Substitutions in a minibinder against a DUF892 family protein

The target is a DUF892 family protein from Ktedonosporobacter rubrisoli.

Target sequence: MAIQNPQELFYYDLCAMYDGEQKLALLLPLLAQEAQIPEVKEAFSEHHQQTLLHIVNLERCFQIAGKQQMPLENHTFAGLRKDHDVFLEQQPSQAELMMFALNAAYKSEFLEMAAYNSLIDAATCLGMRDCLPLLQENLQQEQETAKKLAVLIHKFALLTVK

Starting binder sequence: GFSARFRAARRALERAGRPNFFAFTFEDPSGDPVLLTIARSPEEIIARVLDLEGKRTRLTRPPSTSLETIARAAYERSIQ

A model of the two together, with the target as the first chain:
């Protein structure tokens, strides 16, 4: 089906973000398993729990819109997993794997913040008032997580140079 | 086990005000993460499973089916 109006674009973008969150929900447990430092492992596990909530919020948005999710591959988020798999083939040290994983999660937060801001703008313009609090909750959590990850990245970048 | 971890995750989502929607990650026999999502509507309850290879499984049940019942059915189907 051709995408010809803002409602169709909003639905397409919602499906893409839903797939992206699902991909993160599968990636984050792998990152938590790999992390050997408890603080980092806990950060990935907390992020995973929030991602599950984000999926639930998107499921509710679909129900509010009276639509079912269309199967859609989010190649941007799929690429985060592929990059991780390729990096593992380089046989990285535990320290560098941890830094790579923290950076990957950090990048995902910015991709998600951009996506949620765009969805919120579209929902506002379309008058989809019931979805807005759910999308805003997801955005707020991504903003908070990005700040936590930045602190961890800085902390452990200093330690790995020493 | 699965049932205890599922109930703990369900209780957390119910406290967040989402009693008809559920998302949970479990491990397959190989130890790989698998995503389970459940959505209940007046017409039906749907469980969806997604694995690391991108394989999707969908189960649909009458809307009165408990979240635990459809979750267990989806788990069992996904590991076969």
């Amino acid at each position: 089906m051709a995408i010809q109006n803002p409602q169709e674009l909003f639905y397409y973008d919602l499906c893409a973000m839903y797939d992206g969150e699902q991909k993160l929900a599968l990636l984050l447990p792998l990152l938590a398993q790999e992390a050997q430092i408890p603080e980092v492992k806990e950060a990935f596990s907390e992020h995973h729990q929030q991602t599950l909530l984000h999926i639930v919020n998107l499921e509710r948005c679909f129900q509010i819109a009276g639509k079912q999710q269309m199967p859609l591959e989010n190649h941007t988020f799929a690429g985060l997993r592929k990059d991780h798999d390729v990096f593992l083939e380089q046989q990285p040290s535990q320290a560098e794997l941890m830094m790579f994983a923290l950076n990957a999660a950090y990048k995902s937060e910015f991709l998600e913040m951009a996506a949620y801001n765009s969805l919120i703008d579209a929902a506002t313009c379309l008058g989809m008032r019931d979805c807005l609090p759910l999308l805003q909750e997801n955005l707020q959590q991504e903003q908070e997580t990005a700040k936590k990850l930045a602190v961890l990245i800085h902390k452990f970048a200093l330690l790995t140079v020493k | 086990g699965f049932s205890a971890r599922f109930r703990a995750a369900r209780r957390a989502l119910e406290r967040a005000g989402r009693p008809n929607f559920f998302a949970f990650t479990f491990e397959d026999p190989s130890g790989d993460p698998v995503l389970l999502t459940i959505a209940r509507s007046p017409e039906e309850i749907i469980a969806r499973v997604l694995d690391l290879e991108g394989k999707r499984t969908r189960l649909t049940r009458p809307p009165s089916t408990s979240l635990e019942t459809i979750a267990r059915a989806a788990y069992e189907r996904s590991i076969q």

All structures and outcomes here are computed predictions, and none comes from an assay.

What does V34T do to the starting binder? V34, on the second strand, only grazes target L26. The variant is far inferior by the score, and the starting design remains the incumbent, the best so far. No reliable bound arrangement is predicted. So faint a contact hardly explains this, though a polar hydroxyl may disturb nonpolar packing within the binder.

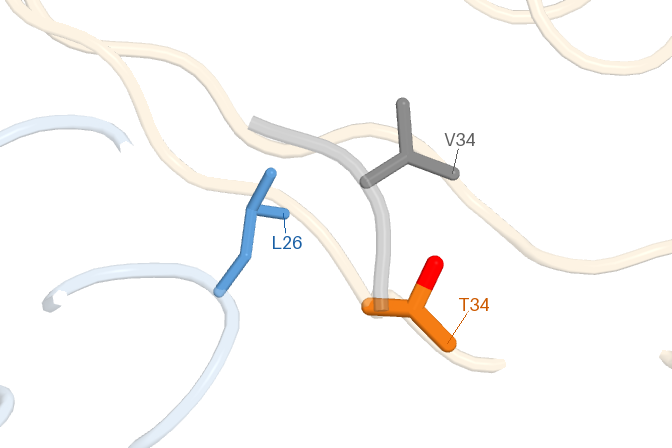
V34T beside target L26, with the variant overlaid on the earlier design's pose, the old side chain gray, the new one orange and the target blue. The close-ups each come from a single predicted structure, whose polar contacts are dashed; the text follows the consensus of the predictions, so the two can differ.

How does T25Q+P33M+L52Y fare? Binder T25 hydrogen-bonds to and rests against target H48, and binder P33 lies on target P29 and L30. Binder L52 sits against target L30 and R81, with a backbone hydrogen bond to the latter. Predicted affinity falls sharply, and the incumbent stays. The variant cannot be placed on the target with confidence. All three side chains grow, so crowding is plausible, but none can be singled out.

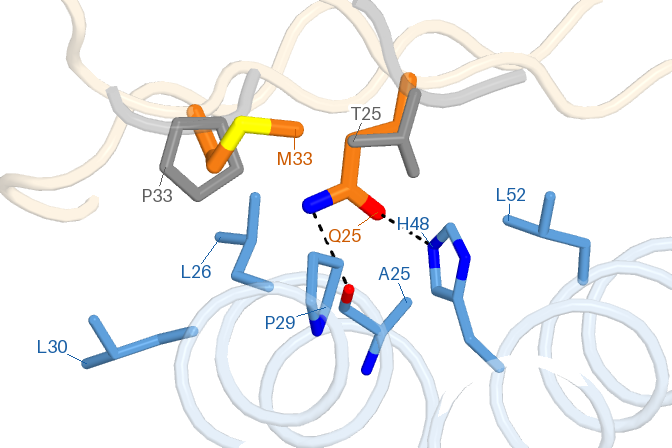
T25Q and P33M among target A25, L26, P29, L30, H48 and L52.

What comes of S3E? Binder S3, in the first helix, has no lasting contact with the target. Predicted affinity is essentially unchanged, and the substitution is not kept. Glutamate makes no stable contact either, so its charge probably lies too far away to matter.

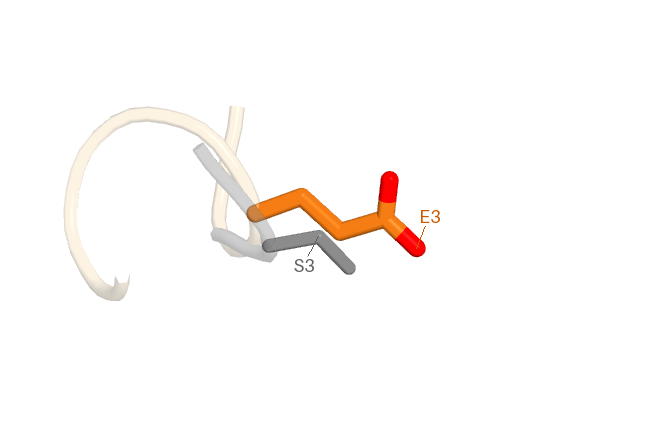
S3E, with no target residue near enough to draw.

What happens with R18G+P33W+R56H? Binder R18, in a loop, leans on target V56, hydrogen-bonds to N57 and forms a salt bridge with E137. Binder P33 covers target P29 and L30. Binder R56 pairs with target D19 and hydrogen-bonds to Q22, close to the like charge of K23. By the score this variant is far inferior, and it is dropped. G18 and H56 hold nothing steadily, while W33 lies against target P29 and Q33. Binder F21 also loses target V56, and binder L52 loses target L30 and its backbone bond to R81. Removing both arginines while adding a bulky ring probably loosens the interface broadly.

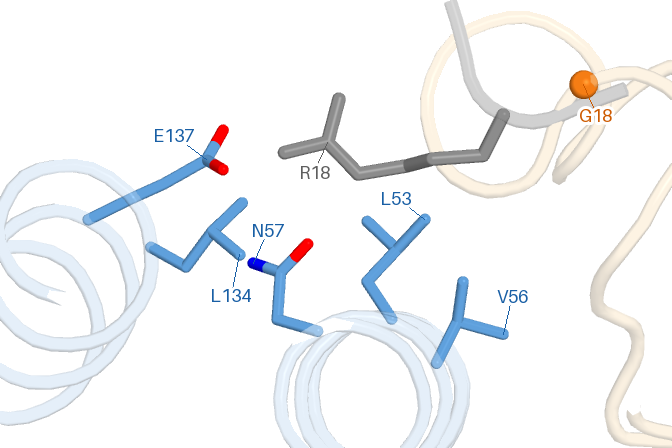
R18G with target L53, V56, N57, L134 and E137.

And L50D+R56H+R58K? Binder L50 rests on target Q22 and L26, binder R56 bonds to target D19 and Q22, and binder R58 brushes target Q68. The score is about level, so the incumbent stands. D50 now hydrogen-bonds to target Q22, while H56 and K58 have no steady partner. Binder E44 gains a hydrogen bond to target Q68 and binder L52 reaches target L26, but binder R48 lets go of target Q69. Gains may offset losses. The salt bridge from binder R56 appears dispensable here, which points suspicion in the previous variant toward R18G or P33W.

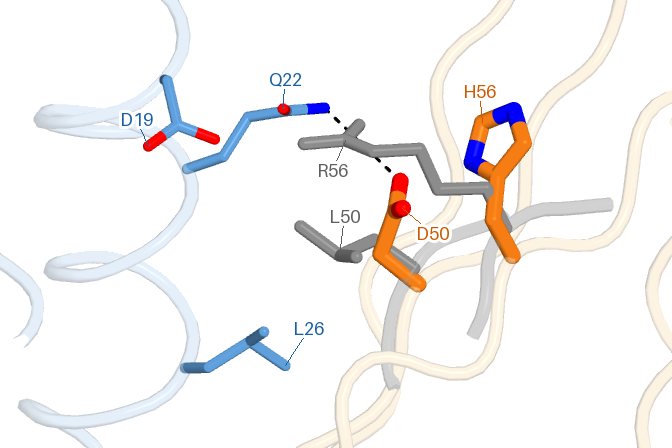
L50D and R56H near target D19, Q22 and L26.

What is the effect of R5L+L13M+S41D? In the binder's first helix, R5 has no steady partner and L13 sits against target V56, while S41, on the second strand, skims target Q63. Predicted affinity rises, and this variant becomes the incumbent. M13 spans target L52 and V56, L5 stays out of contact, and D41 still only skims Q63. Binder E27 also gains a hydrogen bond to target Q33. Methionine's long, flexible chain may cover the nonpolar patch more fully, although the credit belongs to the set.

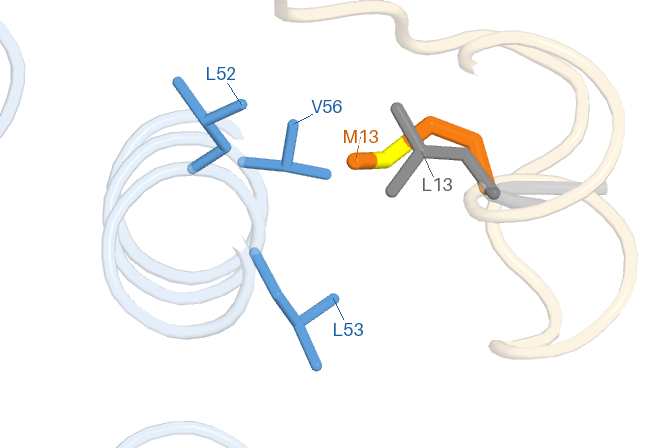
L13M against target L52, L53 and V56.

Where does I38F lead? Binder I38, on the second strand, makes only glancing contact with target E59. The variant is inferior by the score and is set aside. Phenylalanine gets no better hold on E59, and the bond from binder E27 to target Q33 disappears. The ring may fit the binder's own packing poorly, but the contacts give no clear cause.

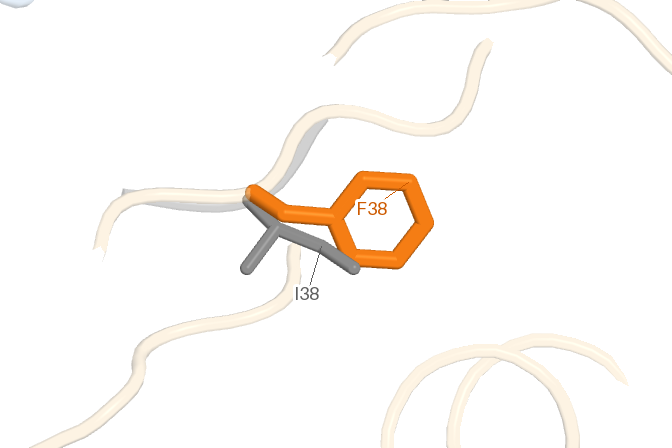
I38F, with no target residue within drawing range.

What does S3E do on the present incumbent? Binder S3 still has no regular partner on the target. Again predicted affinity hardly moves, and serine stays. E3 finds no partner, and binder M13 slips off target L52, suggesting that this particular contact is not decisive.

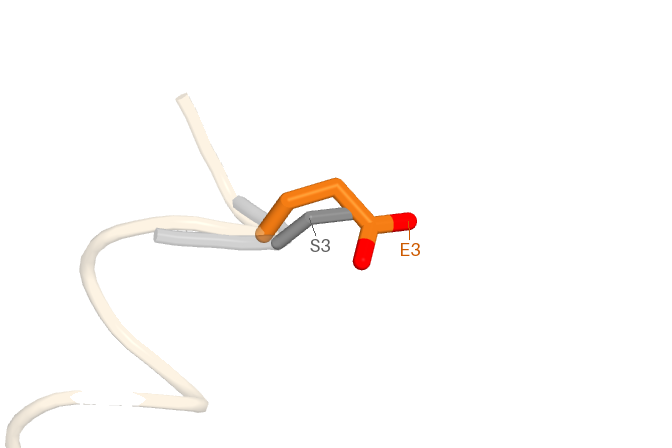
S3E, with no target residue close enough to show.

How does E27Q compare? Binder E27, on the first strand, hydrogen-bonds to target Q33. The two designs are roughly equal by the score, and the incumbent is retained. Q27 merely brushes Q33. The bond and the negative charge therefore seem to contribute little, and losing that bond is unlikely to explain the I38F result.

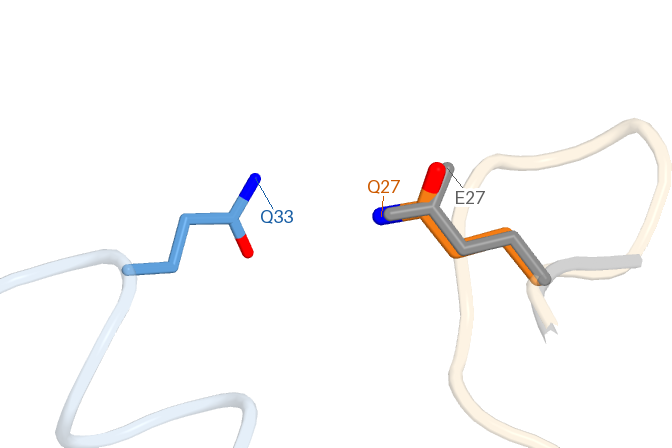
E27Q beside target Q33.

What follows from A16K+F24Y+R56M? Binder A16 nestles against target L53, binder F24 grazes target L52, and binder R56 bonds to target D19 and Q22. Predicted affinity falls, and none of these is kept. K16 has only a faint touch on target L53, Y24 on Q49 and L52, and M56 on Q22. Binder T25 gains a hydrogen bond to the backbone of target A25, binder E27 loses target Q33, and binder R18 approaches the like-charged target R60. Since the R56 bonds were given up earlier without net cost, a charged lysine beside a leucine or the added hydroxyl at 24 may be responsible, though neither is isolated.

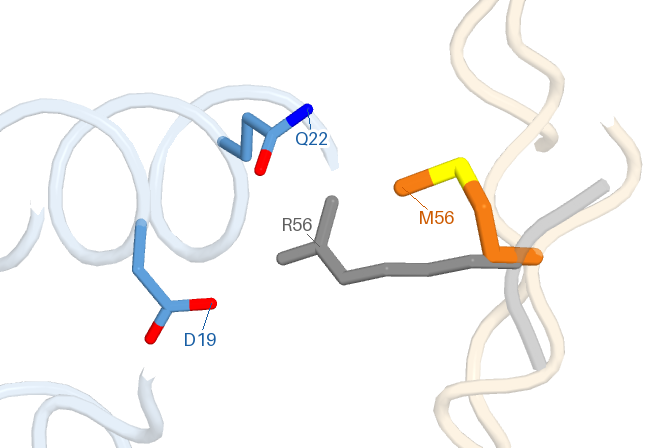
R56M near target D19 and Q22.

What about F24L alone? Binder F24, on the first strand, just reaches target L52. This variant is superior by the score and takes over as incumbent. L24 touches target L52 just as lightly, and the only new feature is binder R18 nearing target R60, a pairing of like charges. The contacts do not account for the gain; perhaps a smaller nonpolar side chain lets the strand settle better.

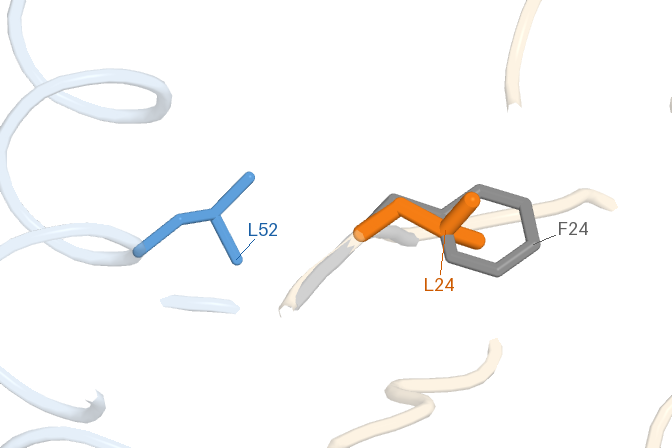
F24L next to target L52.

How does the design respond to L35Q? Binder L35, on the second strand, sits among target Q22, A25, L26 and I55. Predicted affinity falls steeply, and leucine is kept. No trustworthy complex emerges. The site is largely nonpolar, and burying an amide there without good hydrogen-bond partners is probably costly.

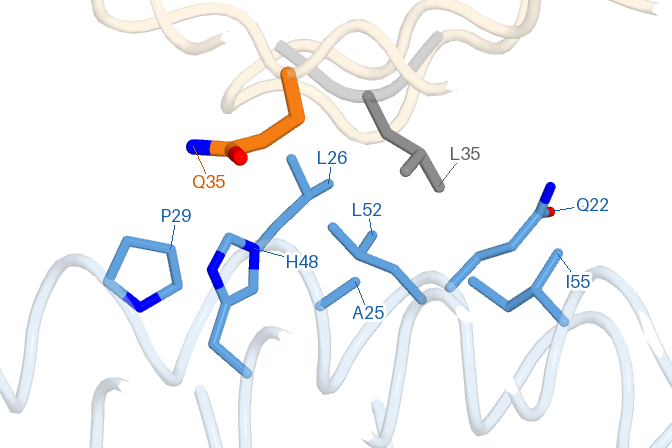
L35Q amid target Q22, A25, L26, P29, H48, L52 and I55.

What does I46V bring? Binder I46, on the third strand, lightly touches target Q68. There is no appreciable change by the score, so the incumbent holds. The shorter valine loses that touch, which presumably was worth little.

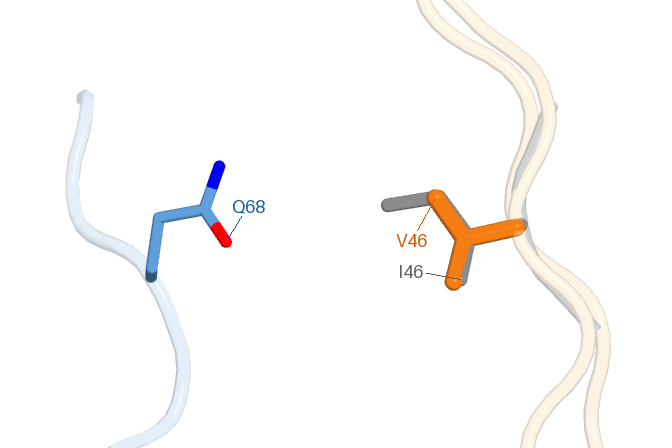
I46V near target Q68.

How does F22L turn out? Binder F22, on the first strand, has only marginal contact with target V56. Predicted affinity rises, making this variant the incumbent. L22 remains marginal to target V56, while binder R48 gains a hydrogen bond to target Q68. As at position 24, the benefit may be indirect, through how the binder packs and presents its strands.

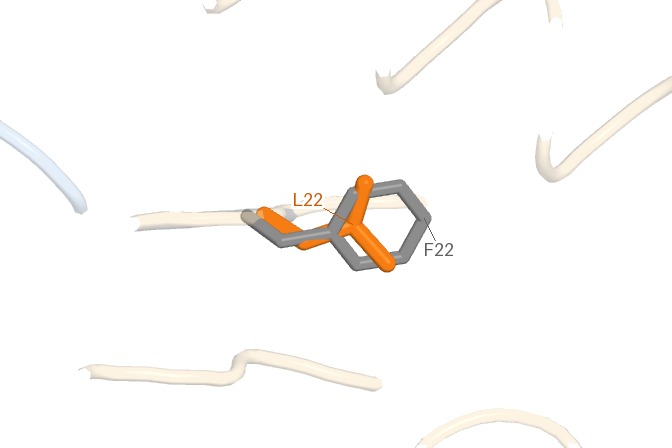
F22L, with no target residue near enough to appear.

What results from A23D+I38R+R48G? Binder A23 lies against target L52, binder I38 skims target E59, and binder R48 hydrogen-bonds to target Q68 and Q69. The variant proves far inferior by the score and is discarded. Its position on the target is too uncertain to read contacts from. Aspartate would press a charge against a leucine, arginine could upset packing at 38, and glycine removes the bonding side chain at 48; any of these could contribute.

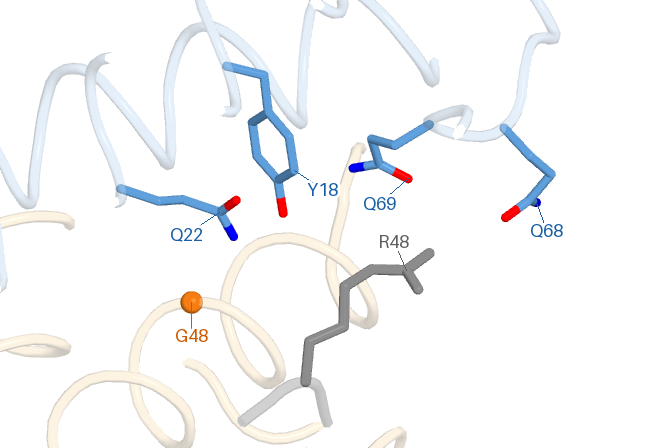
R48G with target Y18, Q22, Q68 and Q69, the variant overlaid on the earlier design's pose.

What does T25W do? Binder T25 hydrogen-bonds to target H48. Predicted affinity falls a long way, and threonine stays. W25 lies against target P29 and H48 without the hydrogen bond, and binder P33 loses target P29. The large ring seems to displace its neighbor, consistent with a site that has room for only a small residue.

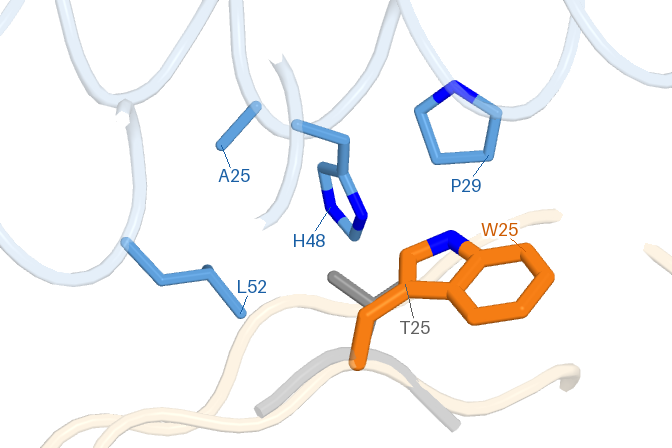
T25W with target A25, P29, H48 and L52.

The best design overall carries R5L+L13M+F22L+F24L+S41D. It is far superior to the start by the score, and its interface is predicted with confidence.

Final binder sequence: GFSALFRAARRAMERAGRPNFLALTFEDPSGDPVLLTIARDPEEIIARVLDLEGKRTRLTRPPSTSLETIARAAYERSIQ

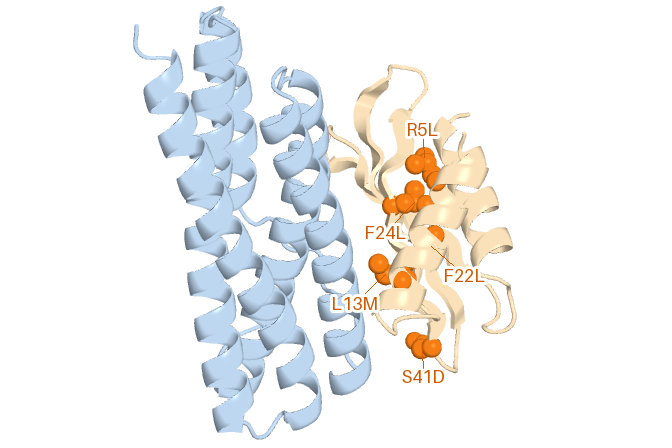
The final complex, with the target pale blue, the binder pale orange and side chains that differ from the start as orange spheres.

What, then, does this target want from a binder? The predictions favor nonpolar cover for its helices, above all leucine at binder position 35, among target Q22, A25, L26 and I55. Around it, the final design places binder M13, A16 and A23 on the patch of target L52, L53 and V56, binder F21 along target V56, E59, R60 and Q63, and binder P33 and L52 around target L30. A small hydrogen-bonding residue is favored at binder position 25, facing target H48. At the margins of the interface, leucine is preferred to phenylalanine at binder positions 22 and 24.

Polar links complete the modelled interface: binder R18 to target N57 and E137, binder T37 to target E59, the binder R40 backbone to target Q63, and binder R48 to target Q68 and Q69. Arginines 18 and 48 seem worth keeping, though they were replaced only in combinations. Binder positions 3, 27 and 46 tolerate the substitutions tried, as do 50, 56 and 58 when changed together. The predictions argue against polar replacements at binder positions 34 and 35, large rings at 25 and 38 and, less certainly, bulk at 33 or charge at 16 and 23.